# Editing a nanobody against a bacterial YlxR family protein

The target is a bacterial YlxR family protein: MPTRTCVGCRRARPAGELVRLAASGGVLAVDRHGRLGGRGVYLCPDPSCVRAALRRRGLFSAALRRRVAVPDADTLVAAVVGGAEAAPRETTMPCGRAAGEK

The starting nanobody, numbered sequentially along its chain, is: QVQLVESGGGVVQAGGSLRLSCAASGSRFRNGIMAWYRQAPGNVRRLVAAISRSNDNTNYEDSVRGRFTISRDNAENTVSLQMNSLKPEDTAIYYCNVPDVLSPNPDQYHSWGQGTQVTVSS

Predicted starting complex, target first:
Amino acid sequence: MPTRTCVGCRRARPAGELVRLAASGGVLAVDRHGRLGGRGVYLCPDPSCVRAALRRRGLFSAALRRRVAVPDADTLVAAVVGGAEAAPRETTMPCGRAAGEK
Amino acid sequence: QVQLVESGGGVVQAGGSLRLSCAASGSRFRNGIMAWYRQAPGNVRRLVAAISRSNDNTNYEDSVRGRFTISRDNAENTVSLQMNSLKPEDTAIYYCNVPDVLSPNPDQYHSWGQGTQVTVSS
Repeated sequence: MPTRTCVGCRRARPAGELVRLAASGGVLAVDRHGRLGGRGVYLCPDPSCVRAALRRRGLFSAALRRRVAVPDADTLVAAVVGGAEAAPRETTMPCGRAAGEK
Repeated sequence: QVQLVESGGGVVQAGGSLRLSCAASGSRFRNGIMAWYRQAPGNVRRLVAAISRSNDNTNYEDSVRGRFTISRDNAENTVSLQMNSLKPEDTAIYYCNVPDVLSPNPDQYHSWGQGTQVTVSS
């Protein structure tokens, strides 16, 4: 099982726990099904990781080696955290969430 | 369904300027990016410029940087492309689109409009 590094928190995790993003048509897009070729970047499905990555100007373009337009923070958070379209409808825990008591 | 209507094209001499406009309708809040593409005869459609909803992130094709400016009016749901210092190489059909960050293949969520022809004569 390959590991990848979240560009937000900079911690390595199994790739299956991360959301892949890639360039599509000059813009940053979520690639949940691995259909986009080329380089990818990875994020925990956690709002804090998404926001941390966005604070680093030019991070996505540099990591992808391709200039991309980046959506606003709330749009990207919604796509990364809430976009479990291929996932089951069961409960999922985003990266960085404590398990808590329940 | 997104409806896209491009306008503002025409014939202009090299060194001239044109301003393209695109009205998007039917779109809700599914996409934060609006973009312009162009297709020259015999070539594939390529990105010209893209802009985020907040106007704080743009992307330009290298050949147009410094000459073209993308802008958007969120109240009117329109995107514009100011094209200055036009060259014959800018001759193409120009299209706008609204890429969806949740769907990496935009052909499945919106269709292309008719485009607007820009012809730059020597």

All structures here are computed rather than measured, and the effect of each edit is likewise inferred from a prediction of the interface.

Step 1. L102Y, in the binder's CDR3, leaves predicted binding about unchanged. Leu102 packs against the target's helical Ala79, and tyrosine keeps that contact while reaching Ala86. Elsewhere, binder Asn57 stops packing on target Val70. There seems to be room for a ring at 102 but no net benefit, and the starting design remains the template.

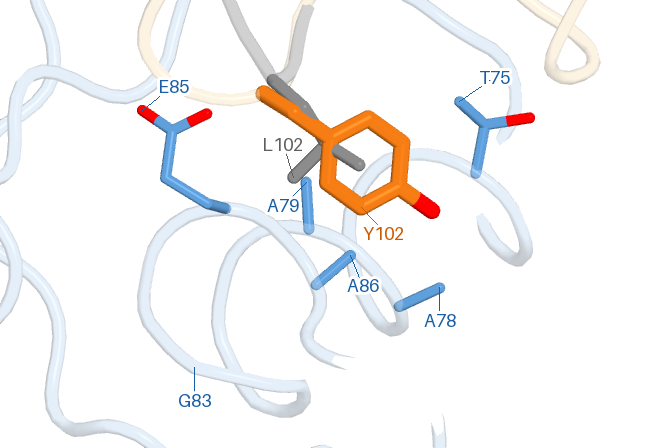
L102Y near target Ala79 and Ala86, with the old side chain gray, the new one orange and target residues blue. Here and below, any dashes link polar atoms that lie close in one sampled model; the text goes by what most predictions agree on, which may be fewer bonds.

Step 2. Together, I33M in CDR1 and S54D and N57K in CDR2 make a poorer predicted binder. Met33 trades target Val27 for Val70, and Lys57 loses the asparagine's hold on Ala69 and Val70. Asp54 gives up the serine's side-chain hydrogen bond to target Asp72 and puts a negative charge near both Asp72 and Asp74. Repulsion is a plausible cost, but any of the edits could contribute, and none is kept.

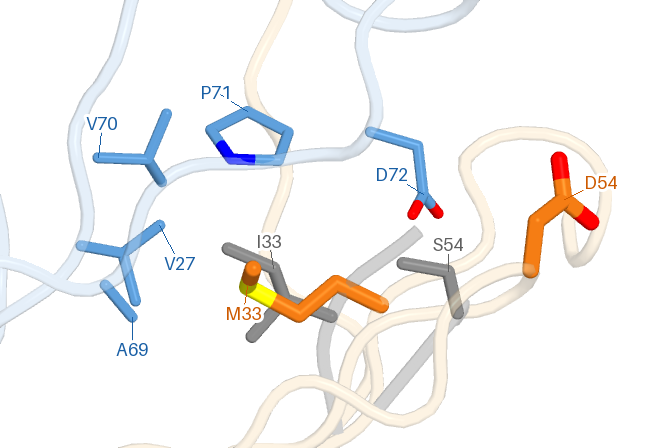
I33M and S54D with target Val27, Ala69, Val70, Pro71 and Asp72.

Step 3. P99F, in CDR3, is expected to enhance affinity. Proline packs only on target Val27, whereas phenylalanine lies across Val27, Leu28 and Ala29, probably covering more of this nonpolar strand. The pose also shifts: binder Leu102 reaches target Ala78, and binder Arg53 gains a backbone hydrogen bond to Asp72, while Asn57 lets go of target Val70. This variant becomes the template.

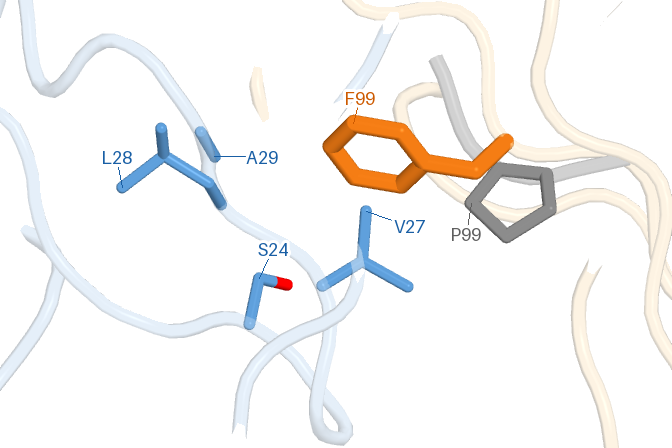
P99F beside target Ser24, Val27, Leu28 and Ala29.

Step 4. Combining S54L and N59K in CDR2 with H110D in CDR3 ranks far worse. In the template, all three original residues form hydrogen bonds with the target: Ser54 with Asp72, Asn59 with the Val68 backbone, and His110 with Ser24. Leucine has no polar side chain to offer, and lysine could be repelled by target Arg67. The model cannot place this variant reliably, so these remain guesses, and the template stands.

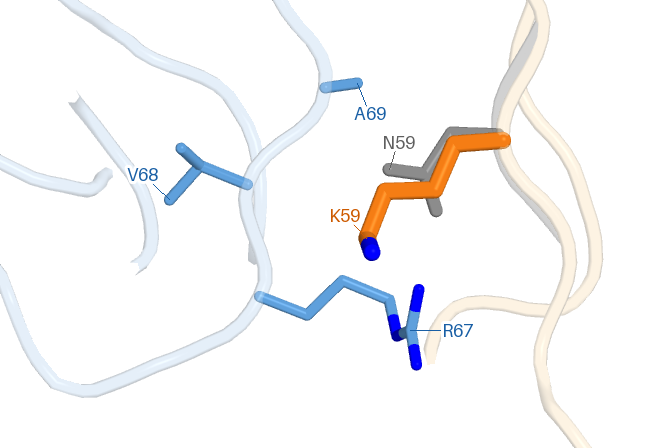
N59K laid onto the earlier design's pose, near target Arg67, Val68 and Ala69.

Step 5. F99D is predicted to impair binding severely. The ring that covers target Val27, Leu28 and Ala29 gives way to a short, charged side chain, and no dependable pose emerges. Burying a carboxylate against a nonpolar surface would strip it of water without supplying a partner, which likely explains the drop. Phe99 stays.

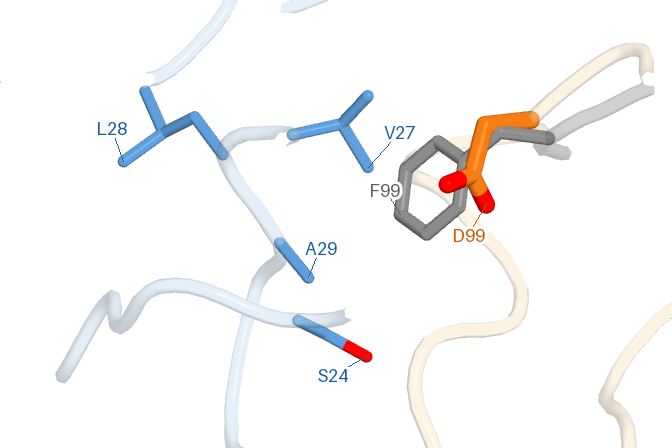
F99D with target Ser24, Val27, Leu28 and Ala29.

Step 6. With N31T in CDR1, the design ranks about the same. Asparagine and threonine both just graze target Thr75. Exchanging two small polar residues at the rim of the interface appears to matter little, and the edit is not adopted.

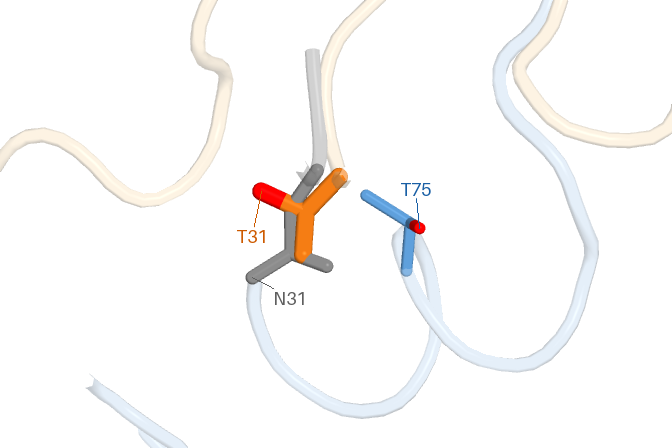
N31T next to target Thr75.

Step 7. S52H and S54N in CDR2, with L102N in CDR3, are expected to reduce affinity sharply. The two serines both hydrogen-bond to target Asp72, and Leu102 packs on Ala78 and Ala79. The edits thus enlarge the residues around the aspartate and make a hydrophobic contact polar. The resulting pose is too uncertain to show which matters most, and all three are dropped.

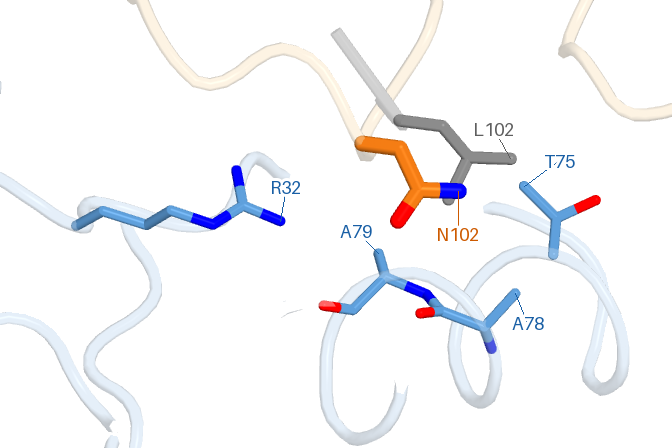
L102N near target Arg32, Thr75, Ala78 and Ala79.

Step 8. V101I, in CDR3, gives a better predicted binder. In the current template, valine packs only on target Ala79, while isoleucine also reaches Ala29 and Val30. One extra carbon probably helps fill the space between the target's strand and helix. Elsewhere, the backbone of binder Tyr60 gains a hydrogen bond to target Arg67, and that of Ser103 loses one to target Arg32. Ile101 joins Phe99 in the template.

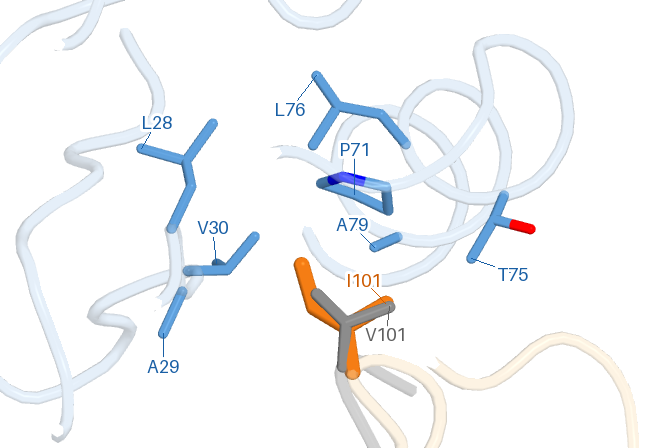
V101I among target Leu28, Ala29, Val30, Pro71, Thr75, Leu76 and Ala79.

Step 9. R53Y, in CDR2, ranks worse. Both residues bond to target Asp72 through their own backbone, so the direct contact is unchanged, although binder Asn59 loses its hydrogen bond to the target's Val68 backbone. The contacts offer no clear explanation for the decline. The template keeps Arg53.

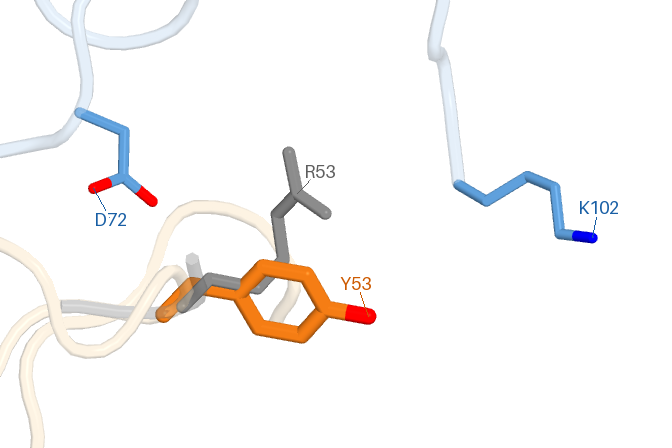
R53Y with target Asp72 and Lys102.

Step 10. I101W is predicted to impair binding. Tryptophan touches more of the target than isoleucine does, adding Val27, Leu28, Pro71, Thr75 and Leu76 while losing Val30. Its neighbors give ground, however: binder Phe99 loses target Leu28, and Leu102 loses Ala78. The large ring probably crowds them, a reminder that touching more residues need not mean a better fit. Ile101 is retained.

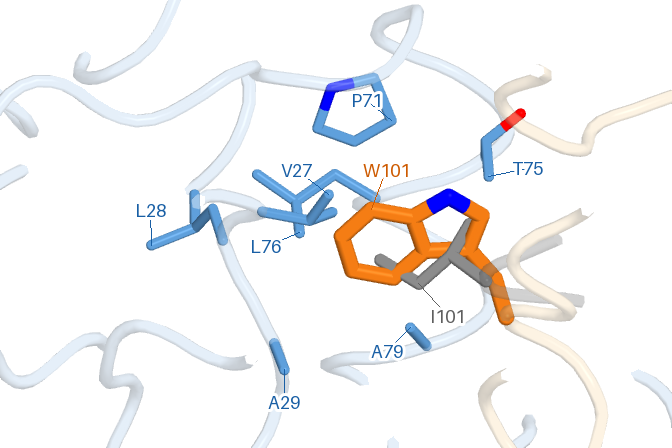
I101W among target Val27, Leu28, Ala29, Pro71, Thr75, Leu76 and Ala79.

Step 11. R53G in CDR2, together with F99N and Y109G in CDR3, yields a much poorer predicted binder. Two rings leave the target's strand at once: Phe99, and Tyr109, which packs on Ala29 and hydrogen-bonds to the Val30 backbone. The glycines may also loosen their loops. With no trustworthy pose, the loss cannot be divided among the edits, and the template is unchanged.

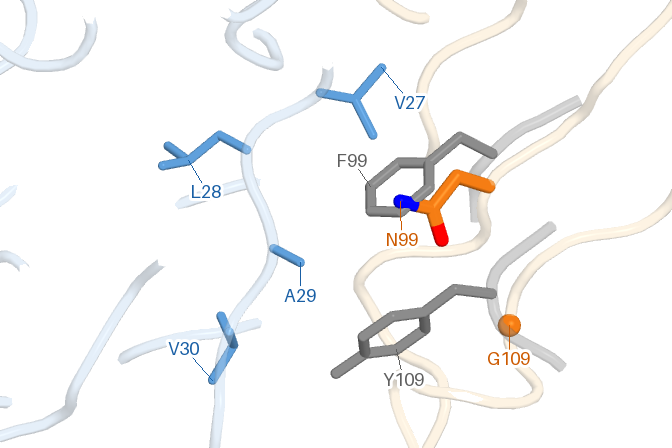
F99N and Y109G with target Val27, Leu28, Ala29 and Val30.

Step 12. S54T makes no real difference to predicted binding. Threonine preserves the hydroxyl group and both the backbone and side-chain hydrogen bonds to target Asp72, and it adds some packing on that residue. The extra methyl group seems tolerated but unhelpful, so Ser54 stays.

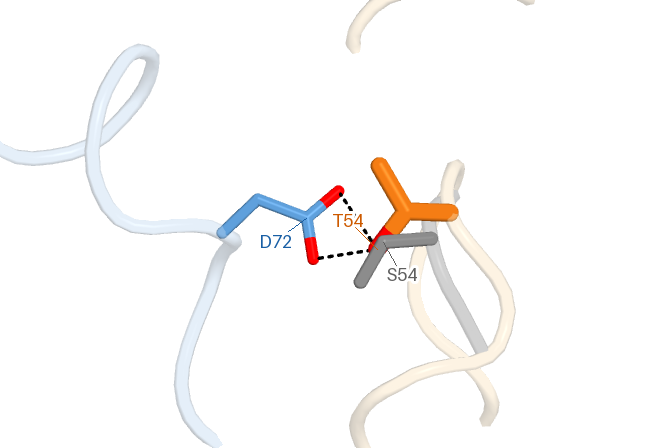
S54T beside target Asp72.

Step 13. On its own, S52H ranks far worse. Serine hydrogen-bonds to target Asp72, whereas histidine bonds to the Val70 backbone and presses on Pro71 and Asp72. The backbones of binder Arg53 and Ser54 both lose their bonds to Asp72, suggesting that the ring wedges CDR2 away from the aspartate. The edit is discarded, and it could by itself account for the drop in step 7.

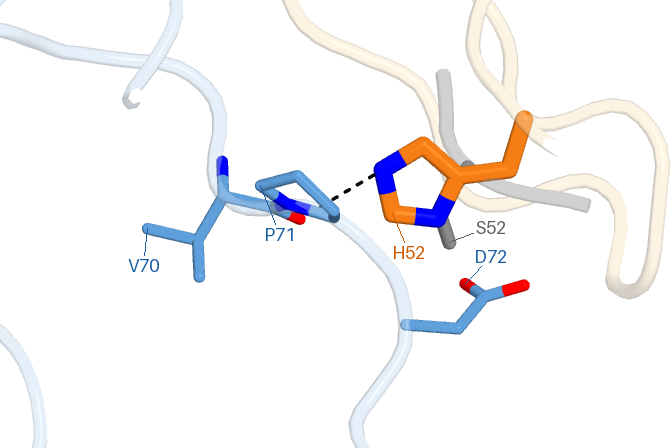
S52H against target Val70, Pro71 and Asp72.

Step 14. S52L is expected to reduce affinity greatly. Leucine cannot replace the serine's hydrogen bond to target Asp72, and the model finds no convincing placement for the binder. Since polar histidine and nonpolar leucine both fare badly here, bulk is the likeliest shared cause. The template keeps Ser52.

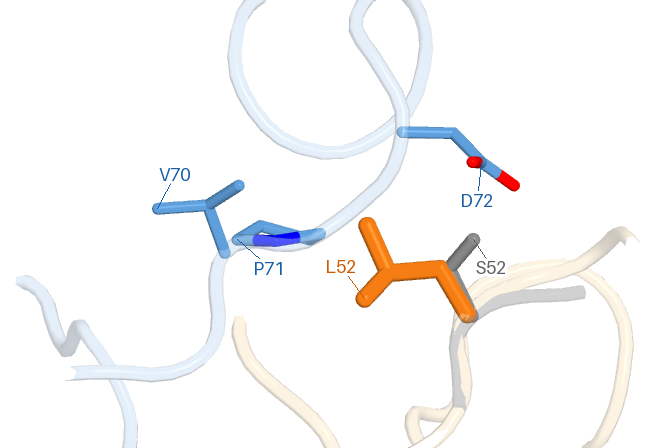
S52L laid onto the earlier design's pose, near target Val70, Pro71 and Asp72.

Step 15. The CDR3 edits F99Y, I101T and L102A together make a far poorer predicted binder. Tyr99 holds target Val27 and Ala29 but loses Leu28. Thr101 only brushes the site that isoleucine fills, and Ala102 keeps a faint contact with Ala79 where leucine packs on Thr75, Ala78 and Ala79. Thinner hydrophobic packing across the loop probably outweighs the new hydrogen bonds in CDR2. None of these edits is carried forward.

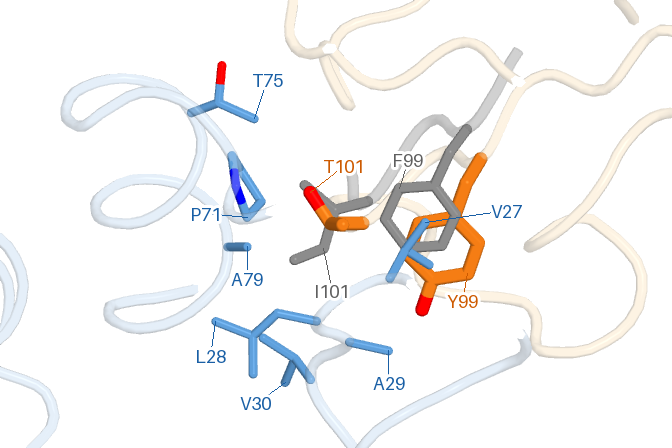
I101T and F99Y with target Val27 to Val30, Pro71, Thr75 and Ala79.

Step 16. F29S in CDR1, with F99P and I101L in CDR3, is predicted to impair binding heavily. Binder residue 29 has no lasting target contact in either form, while proline at 99 again reaches only target Val27. Leu101 gains a backbone hydrogen bond with target Val30, but its packing moves off the strand toward Pro71 and the helix. The pose shifts, and framework Tyr37 loses target Gly25. Reversing step 3 probably contributes, though no edit is isolated, and the template stands.

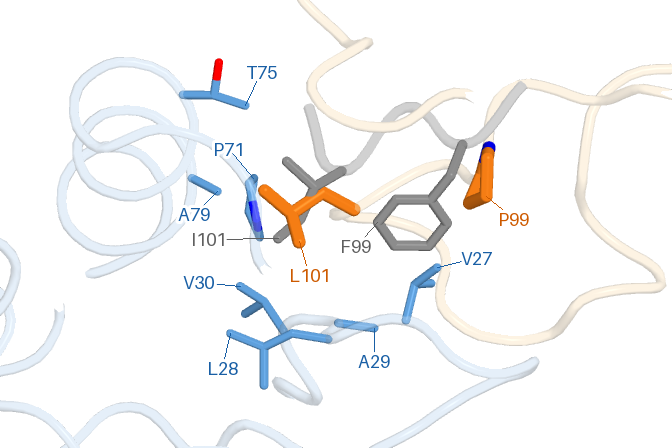
I101L and F99P with target Val27 to Val30, Pro71, Thr75 and Ala79.

Step 17. N57S in CDR2, with F99H and Y109L in CDR3, ranks about level with the template. Ser57 keeps the packing on target Val70 and adds a hydrogen bond to its backbone. His99 still covers Val27 and Ala29 but not Leu28, and Leu109 loses the tyrosine's contacts with Ala29 and Val30. Binder Ser52 also loses its bond to target Asp72. Gains and losses may cancel, or each may be small. The set is not adopted.

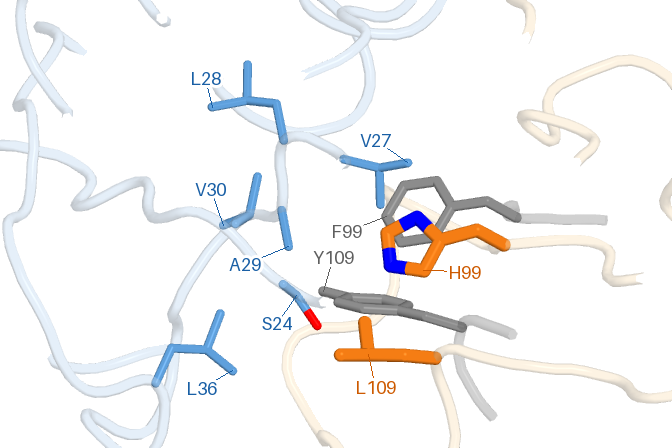
F99H and Y109L with target Ser24, Val27 to Val30 and Leu36.

Step 18. L102S is expected to reduce affinity. Leucine rests on Thr75, Ala78 and Ala79 of the target's helix, whereas serine makes no persistent contact. A new contact between binder Pro106 and target Arg35 does not appear to compensate. Taken with the neutral tyrosine in step 1, this suggests that 102 needs enough nonpolar bulk to reach the helix. Leu102 stays.

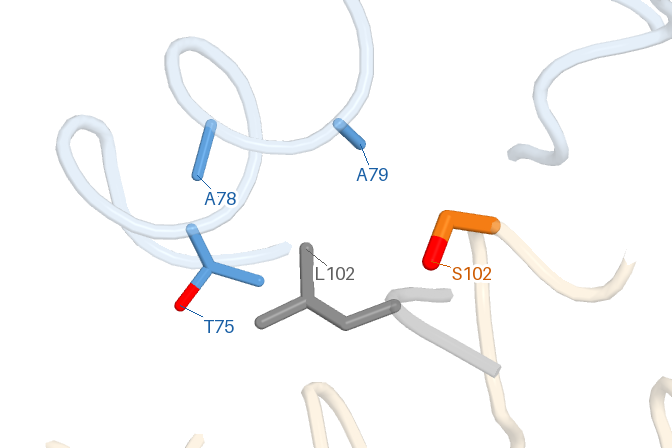
L102S near target Thr75, Ala78 and Ala79.

Step 19. G32N in CDR1, with R53Y and N57S in CDR2, is predicted to improve binding. Binder residue 32 has no stable target contact before or after, and Tyr53 only grazes target Asp72, losing the arginine's backbone bond. Ser57 again adds a hydrogen bond to the target's Val70 backbone. Binder Asn59 switches its backbone partners from Val68 to Gly26 and Arg67, and Ile33 regains target Val27. Ser57 is a plausible contributor, particularly as R53Y alone ranks worse, but only the combination can be credited. All three edits enter the template.

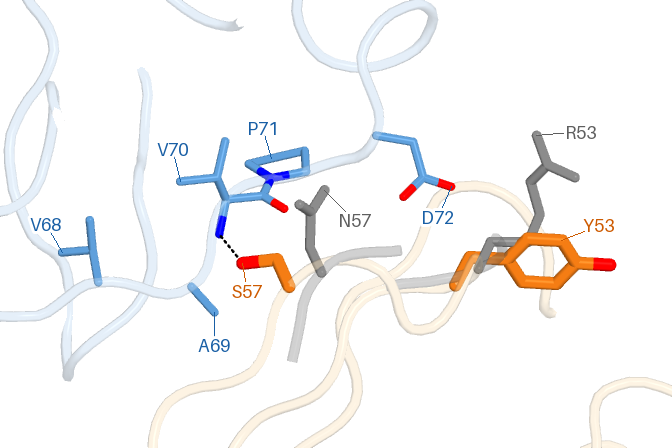
N57S and R53Y with target Val68, Ala69, Val70, Pro71 and Asp72.

This template is the best design overall. It carries G32N, R53Y, N57S, P99F and V101I, ranks far better than the start and has a confidently predicted interface. Its sequence is: QVQLVESGGGVVQAGGSLRLSCAASGSRFRNNIMAWYRQAPGNVRRLVAAISYSNDSTNYEDSVRGRFTISRDNAENTVSLQMNSLKPEDTAIYYCNVFDILSPNPDQYHSWGQGTQVTVSS

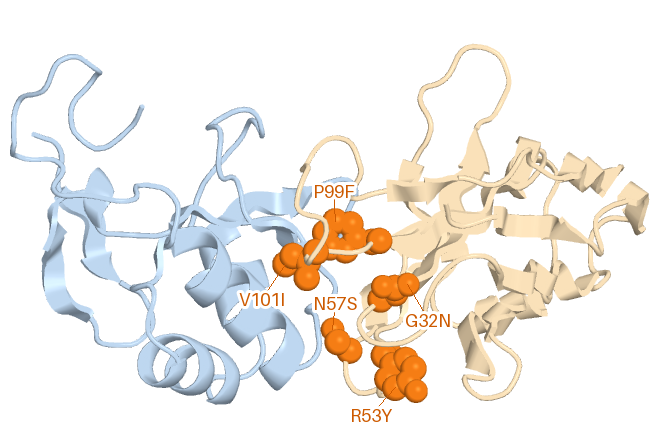
The final complex, with the target pale blue, the binder pale orange and side chains that differ from the start as orange spheres.

Against this target, the predictions favor well-fitted hydrophobic side chains in CDR3. Phenylalanine at 99 covers the target's Val27 to Ala29 strand, isoleucine at 101 bridges strand and helix, and leucine at 102 rests on target Thr75, Ala78 and Ala79. Binder Ile33 and Tyr109 extend this packing, although their individual worth is untested.

In CDR2, the predictions favor small polar residues: serine at 52, and serine or threonine at 54 to hydrogen-bond with target Asp72. Ser52 has no steady contact in the final model, so its size may matter more than its hydroxyl. Ser57 and Asn59 bond to the target's backbone, and the framework contributes Tyr37 at target Gly25 and a salt bridge from Asp62 to target Arg67.

The clearest things to avoid, according to the predictions, are bulk at 52, a negative charge at 99, a side chain as large as tryptophan at 101 and a small polar residue at 102. An acidic residue at 54, facing target Asp72, is also suspect, though it appears only alongside other edits.